The target is a DUF3234 domain-containing protein from Thermus, and the sequence used here may be one domain of it. The site is a patch of loops bordered by strands and helices, with acidic side chains, exposed backbone and several hydrophobic residues.

Target sequence: MAPDLSGTWYVLEGDPGEHLVVEALGERLSGIWTSRELAEAFLAHHPHLGMRVSALESRALKEAYLRALGMLQVEAVMVDYRPGTHRAQVARVKDLLEEVRRA

The binder is a 118-residue nanobody, numbered sequentially along its chain, as is the target.

Starting nanobody: QVQLVESGGGLVQPGGSLRLSCAASGFTFSGYSMNWYRQVPGQGLEWVTSIKRSGRTLYADSVKGRFTVSRDNPKSTVSLQMNSLKPEDTGVYYCMALDVLNINDQHWGQGTQVTVSS

Folding the sequences together gives this model.
């Protein structure tokens, strides 16, 4: 079951072309947060990344993000991942891209 | 085999300076961000500074204006110039290499001791 990501997505961006990548069990994942507060909490634990929270408020911005993840060979995202936990909902980039493109 | 070897630590009086160096081997150095952390006695690891692949530098508030990080990609080294040292800068300083596109791909050195004491 895909998580409910119908609202604004908050994601991490750094220098041009840089997005969060976490490698776990041979899989490359990024992140989507459903609130700015949750994304900022993650960043506070990773000051060395030099990234910022970006709000993706439109279908076009969401699609651009998902396509950028595909170019980085990232096939999944953690949703609302909290530092120090081992639990997070995971959504597949391909499934999200299909959902974003449907009207 | 990835190796990071820190050097340049020592004993210095408050207000003094030290320059740390970290020599890297076993990976494509220019593709990684380079980071300095310190272990302060009785506390956890504290991020100090980073220099990204692009050369952009980031500093913890506690060291801004006193510390300068630099990298030399042809020599596969990162350096940390520490000026105006304070007793609270005492600790073991670790170099860490990170693929900024994969935060789990971290390589750590074994550390060099910095002691700031009168």
């Amino acid at each position: 079951m895909a998580p409910d990501l119908s609202g604004t997505w908050y994601v991490l961006e750094g220098d041009p072309g840089e997005h969060l990548v976490v490698e776990a069990l041979g899989e490359r994942l990024s992140g989507i947060w459903t609130s700015r507060e949750l994304a900022e909490a993650f960043l506070a634990h990773h000051p060395h990344l030099g990234m910022r929270v970006s709000a993706l408020e439109s279908r076009a911005l969401k699609e651009a993000y998902l396509r950028a993840l595909g170019m980085l060979q990232v096939e999944a995202v953690m949703v609302d991942y909290r530092p120090g936990t081992h639990r997070a909902q995971v959504a597949r980039v391909k499934d999200l891209l299909e959902e974003v493109r449907r009207a | 085999q990835v190796q990071l070897v820190e050097s340049g630590g020592g004993l210095v009086q408050p207000g003094g300076s030290l320059r740390l160096s970290c020599a890297a081997s076993g990976f494509t150095f220019s593709g990684y961000s380079m980071n300095w952390y310190r272990q302060v006695p009785g506390q956890g690891l504290e991020w100090v500074t980073s220099i990204k692949r692009s050369g952009r530098t980031l500093y913890a508030d506690s060291v801004k204006g006193r510390f300068t990080v630099s990298r030399d990609n042809p020599k596969s080294t990162v350096s940390l110039q520490m000026n105006s040292l304070k007793p609270e800068d005492t600790g073991v300083y670790y170099c860490m290499a990170l693929d900024v596109l994969n935060i789990n791909d971290q390589h750590w050195g074994q550390g060099t001791q910095v002691t700031v004491s009168s």

All structures here are computed, so read every effect on binding as a prediction, not a measurement.

At the start, the nanobody's framework residues Tyr37 and Trp47 meet target His48. In CDR2, Lys52, Arg53 and Arg56 form salt bridges with target Asp15, Glu18 or both, while CDR3 runs along target residues 20 to 23. Each variant is built on the baseline, the best design so far, and compared with it.

## Variant 1: Asn35Ser/Leu101Phe

According to the prediction, Asn35Ser/Leu101Phe makes the binder better at holding the target. In CDR1, both asparagine and serine at position 35 only graze target His48. In CDR3, Leu101 lay against target Glu18 and Leu72; Phe101 keeps the Leu72 contact and forms a backbone hydrogen bond to target Arg28. The larger ring may seat the loop better, but neither substitution can take sole credit. Both enter the baseline.

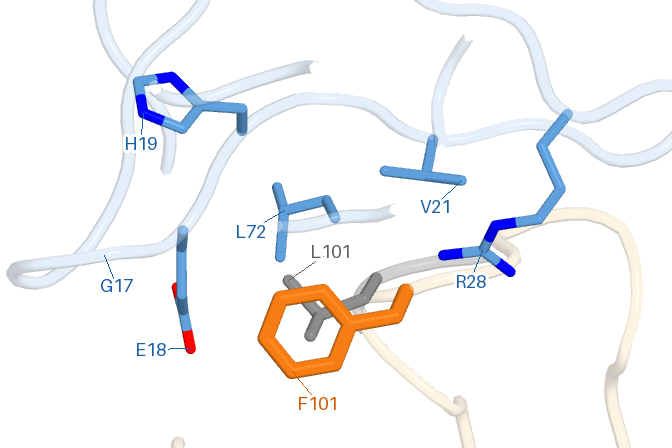
Leu101Phe near target Glu18, Arg28 and Leu72, with the old side chain gray, the new one orange and target residues blue. The close-ups each come from a single predicted structure, whose polar contacts are dashed; only those that persist from model to model count as bonds in the text.

## Variant 2: Val100Arg

In the presence of Val100Arg, predicted binding appears diminished. Val100, in CDR3, rested against target Glu18, whereas arginine brings a positive charge close to target Arg28. The binder also loses the salt bridge from Arg53 to target Glu18, the packing of Phe101 on target Leu72 and the backbone bond from Ile103 to target Val21. Repulsion plausibly unsettles the loop, so Val100 stays.

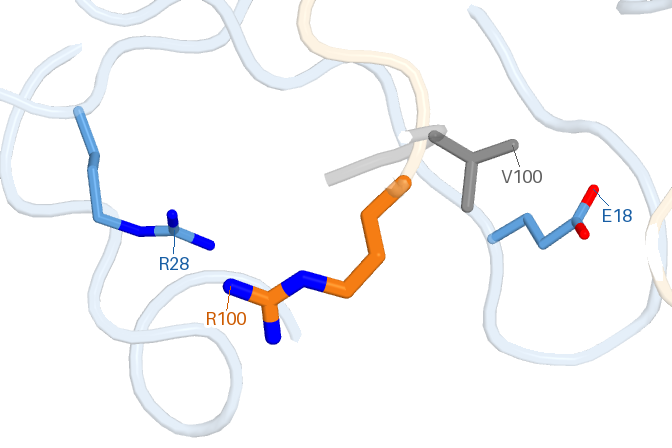
Val100Arg with target Glu18 and Arg28.

## Variant 3: Arg56Lys/Asn104Gln

Relative to the baseline, predicted binding deteriorates sharply with Arg56Lys/Asn104Gln. In CDR2, Arg56 formed a salt bridge with target Asp15 and a hydrogen bond to the backbone of target Gly50; lysine hardly reaches Asp15. In CDR3, Asn104 bonded to the backbone of target Glu23, but the longer glutamine leans on target Val22 instead. The binder's Lys52 also switches its backbone partner from target Leu49 to Gly50. The blame cannot be divided, and both substitutions are dropped.

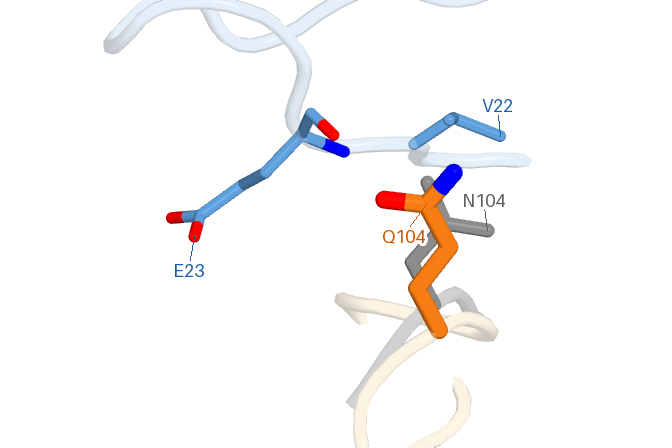
Asn104Gln with target Val22 and Glu23.

## Variant 4: Lys52Asn

The Lys52Asn variant is predicted to bind far less strongly. Lys52, in CDR2, reached both the carboxylate of target Glu18 and the backbone of target Leu49. With asparagine, the model finds no reliable placement for the binder, so there are no new contacts to inspect. A short, neutral side chain probably cannot span this acidic region as lysine does. Lys52 is retained.

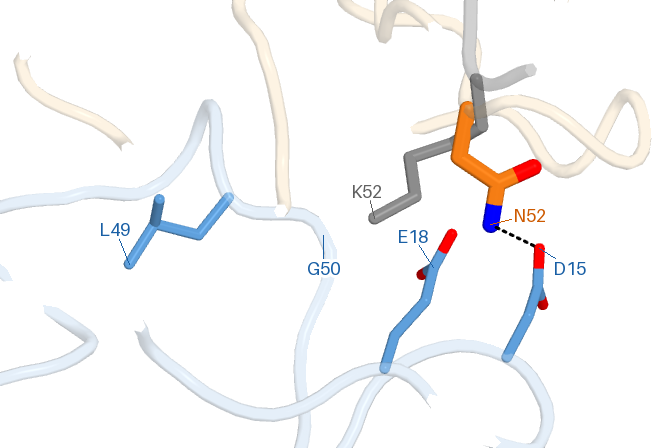
Lys52Asn with target Asp15, Glu18, Leu49 and Gly50.

## Variant 5: Phe101Pro

With Phe101Pro, the modeled complex seems more loosely bound. Proline touches target Glu18 and Met51 in place of phenylalanine's contacts with target Arg28 and Leu72. Nearby, Val100 comes away from target Glu18 and Ile103 from target Leu20. Proline restricts the backbone and lacks the ring's reach, which may pull CDR3 out of position. The baseline keeps Phe101.

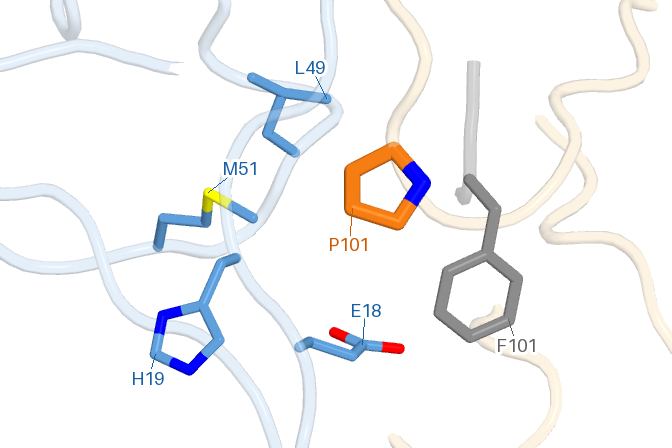
Phe101Pro with target Glu18, His19, Leu49 and Met51, the old binder laid onto the new pose.

## Variant 6: Ser33Arg

The prediction is that Ser33Arg makes the binder much worse at holding the target. Ser33, in CDR1, only brushes target His48, and the arginine variant has no dependable pose. A light contact need not mean spare room: a long, charged side chain may simply not fit here. The substitution is discarded.

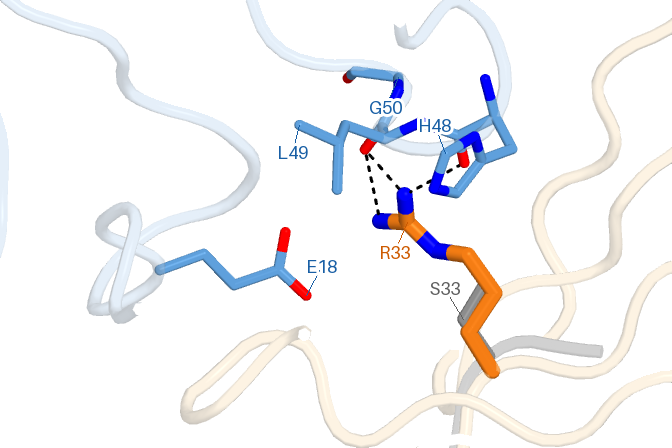
Ser33Arg with target Glu18, His48, Leu49 and Gly50.

## Variant 7: Ser50Asp

With Ser50Asp present, computed binding appears greatly diminished. The binder's Ser50, in CDR2, also sits at the edge of target His48, and with aspartate the model cannot settle on a complex. The carboxylate may be too large for the space, or costly to shield from water. Ser50 remains.

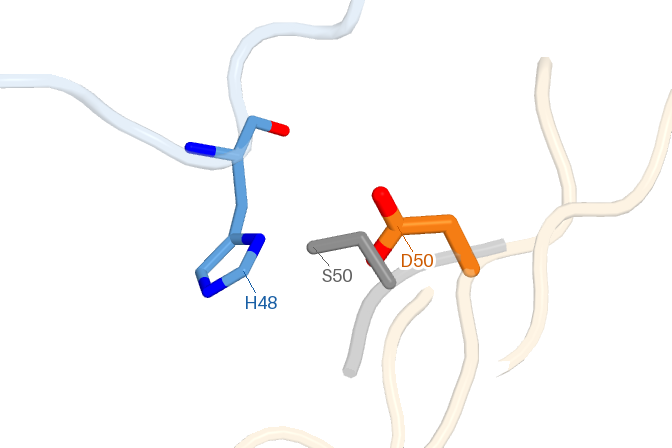
Ser50Asp beside target His48.

## Variant 8: Leu58Pro/Phe101His

Against the baseline, Leu58Pro/Phe101His brings a steep decline in predicted binding. Leu58, in CDR2, covered target Gly50, while proline makes no lasting contact. His101 rests on target Val21, giving up target Arg28 and Leu72, and neighboring Asn102 loses its bond to the backbone of target Glu23. Removing hydrophobic surface from two loops may explain the decline, though either change could dominate. Neither is kept.

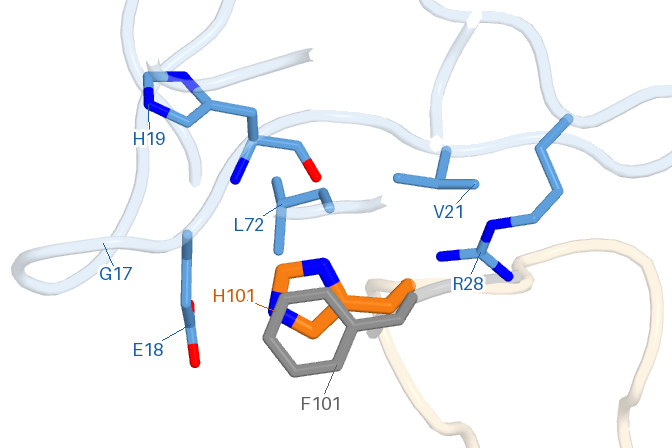
Phe101His near target Glu18, Val21, Arg28 and Leu72.

## Variant 9: Asn104Asp

The Asn104Asp variant is expected to bind less strongly. Asparagine's hydrogen bond to the backbone of target Glu23 disappears, and aspartate only skims target Val22 and Glu23. Aspartate has a similar shape but no side-chain hydrogen to donate, and it carries the same charge as Glu23. Since glutamine also lost this bond, both the amide and its length seem to matter. Asn104 stays.

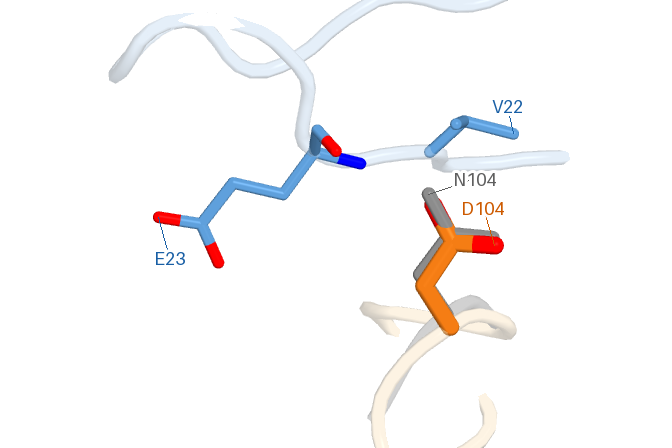
Asn104Asp with target Val22 and Glu23.

## Variant 10: Phe101Ile

With Phe101Ile, the computed complex seems less tightly bound. Ile101 pairs its backbone with that of target Val21 and leaves target Arg28 and Leu72. In CDR2, Lys52 gains a bond to the backbone of target Gly50, but Arg53 loses its salt bridge with target Glu18. Hydrophobicity alone is apparently not enough at position 101, and shape likely counts too. Phenylalanine is retained.

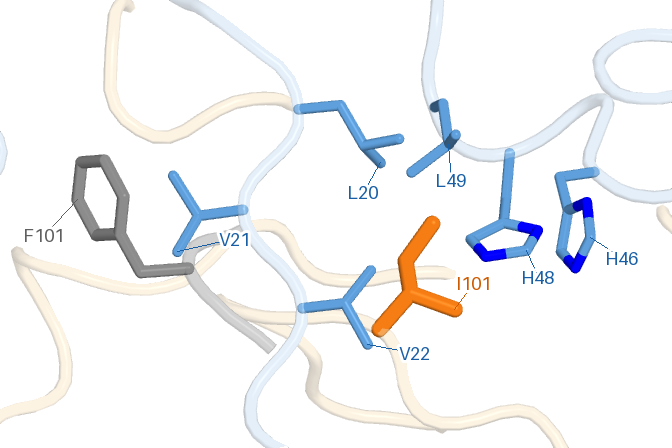
Phe101Ile with target Leu20, Val21, Val22, His46, His48 and Leu49, the old binder laid onto the new pose.

## Variant 11: Ser50Tyr

According to the model, Ser50Tyr leaves the binder far worse at holding the target. Serine's slight contact with target His48 gives way to a variant with no trustworthy pose. Both a charged and a bulky aromatic replacement have now fared poorly, suggesting that space here is tight. The baseline is unchanged.

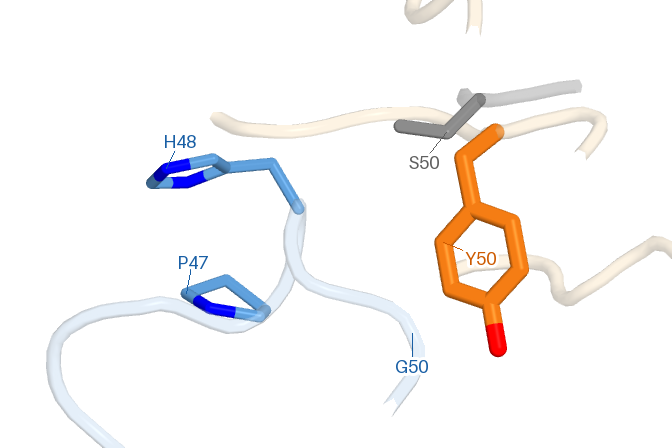
Ser50Tyr with target Pro47, His48 and Gly50.

## Variant 12: Leu98Val

In the presence of Leu98Val, predicted binding appears enhanced. Leu98, in CDR3, lightly touched target His48 and Leu49, and valine grazes only His48. The contacts do not explain the gain, although a smaller, branched residue might help the loop settle. Val98 joins the baseline.

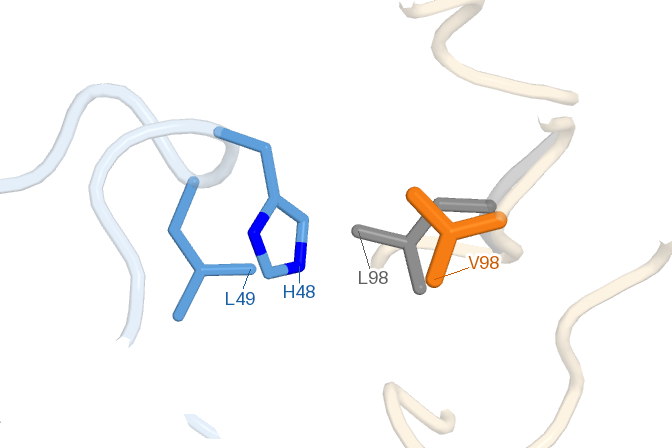
Leu98Val with target His48 and Leu49.

## Variant 13: Val100Ile

Relative to the baseline, predicted binding improves with Val100Ile. Valine lay against target Glu18 alone, while isoleucine also reaches target Leu49 and Met51. The binder's Phe101 now contacts target Glu18 as well. One extra methylene seems to fill a hydrophobic gap without the charge that arginine introduced. Ile100 is carried forward.

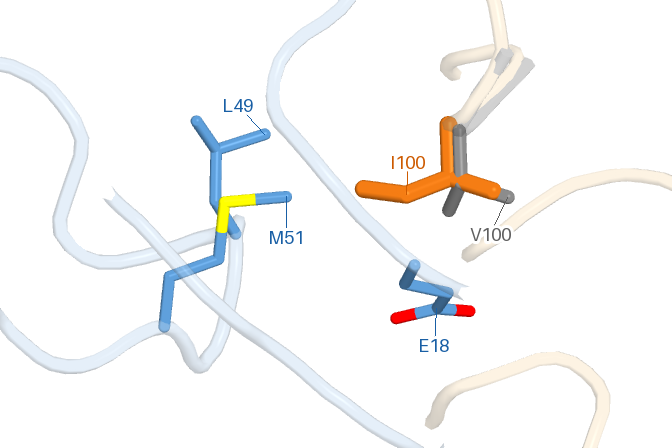
Val100Ile with target Glu18, Leu49 and Met51.

## Variant 14: Leu58Ile/Phe101Leu

The Leu58Ile/Phe101Leu variant probably binds much less strongly, by the model's estimate. Ile58 only skirts target residues 47 to 50, where leucine sat against Gly50. Leu101 keeps the backbone bond to target Arg28 but loses the ring's packing on target Glu18 and Leu72. Lys52 also lets go of target Asp15, salt bridge included. Both loops seem to fit less well, with neither substitution isolated as the cause. Both are rejected.

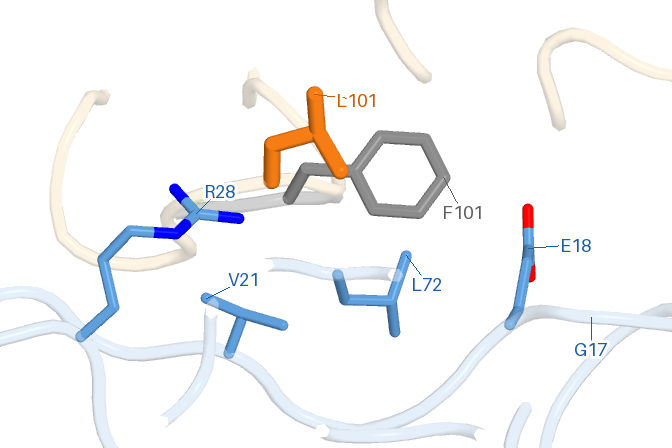
Phe101Leu near target Glu18, Arg28 and Leu72.

## Variant 15: Phe101Leu/Asn102Ile

With Phe101Leu/Asn102Ile, the modeled complex seems far more loosely bound. Leu101 lies on target Val21, away from target Glu18, Arg28 and Leu72. Ile102 still touches target Glu23, but trades asparagine's bond to that residue's backbone for backbone pairing with target Val21. These changes suggest a shifted CDR3, which either substitution could cause. The pair is not adopted.

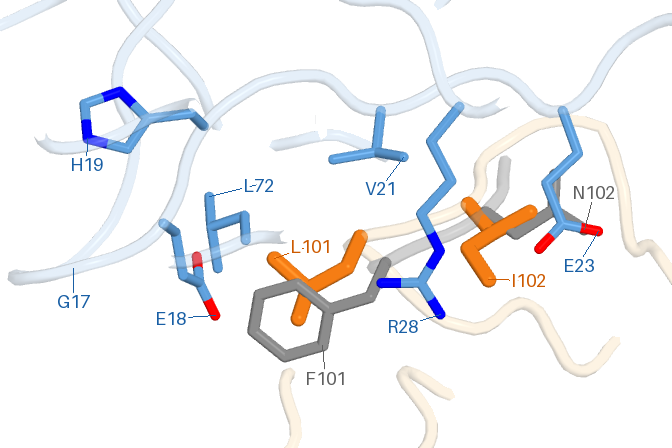
Phe101Leu/Asn102Ile near target Glu18, Val21, Glu23, Arg28 and Leu72.

## Variant 16: Arg56Glu

According to the prediction, Arg56Glu makes the binder about as good at holding the target as before. Arginine's bonds to target Asp15 and Gly50 vanish, and glutamate places a like charge near Asp15. Lys52 gains packing and a backbone bond at target Gly50, while losing its packing on target Asp15 and its bonds to target Glu18 and Leu49. The contacts do not readily explain this tolerance, though the rearrangement may partly compensate. With no gain, Arg56 stays.

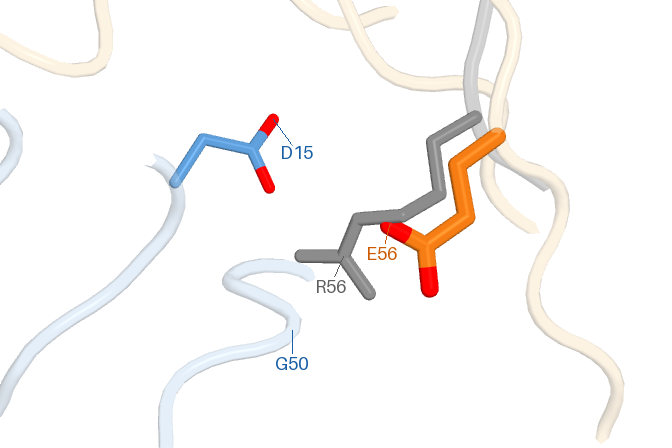
Arg56Glu with target Asp15 and Gly50.

## The resulting design

The best design is variant 13, which carries Asn35Ser/Leu98Val/Val100Ile/Leu101Phe. It is predicted to bind far better than the starting nanobody, with moderate confidence in the modeled interface.

Final nanobody: QVQLVESGGGLVQPGGSLRLSCAASGFTFSGYSMSWYRQVPGQGLEWVTSIKRSGRTLYADSVKGRFTVSRDNPKSTVSLQMNSLKPEDTGVYYCMAVDIFNINDQHWGQGTQVTVSS

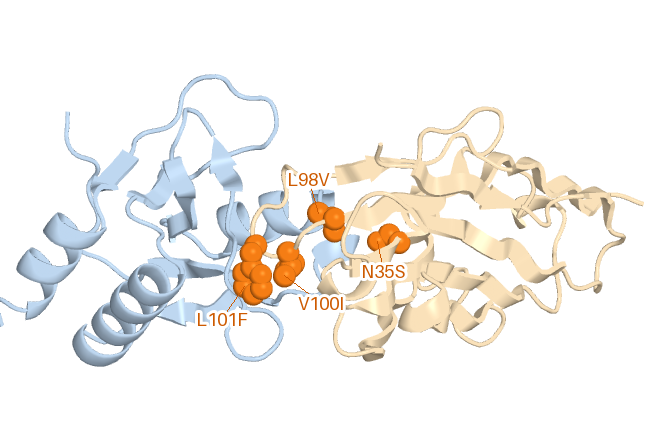
The whole final complex, with the target pale blue, the binder pale orange and side chains that differ from the start as orange spheres.

## What this target wants

The predictions favor a CDR3 that combines fitted hydrophobic side chains with backbone hydrogen bonds. Isoleucine suits binder position 100, reaching target Leu49 and Met51, and phenylalanine suits 101, against target Glu18 and Leu72. Valine is preferred to leucine at 98. Asn102 and Asn104 bond to the backbone of target Glu23, while Ile103, never substituted, covers target Leu20, Val22 and Leu49.

In CDR2, the predictions favor Lys52 facing target Asp15 and Glu18. Arg56 tolerates charge reversal, so not every modeled salt bridge is essential. Leu58 over target Gly50 looks worth keeping, although it was only changed in pairs. Around target His48, the favored arrangement has small serines at binder positions 33 and 50, alongside the untested Tyr37, Trp47 and Met96.

The models argue against bulk or charge at binder positions 33 and 50, a positive charge at 100 near target Arg28, shortening and neutralizing Lys52, an acid at 104, and giving up the phenyl ring at 101.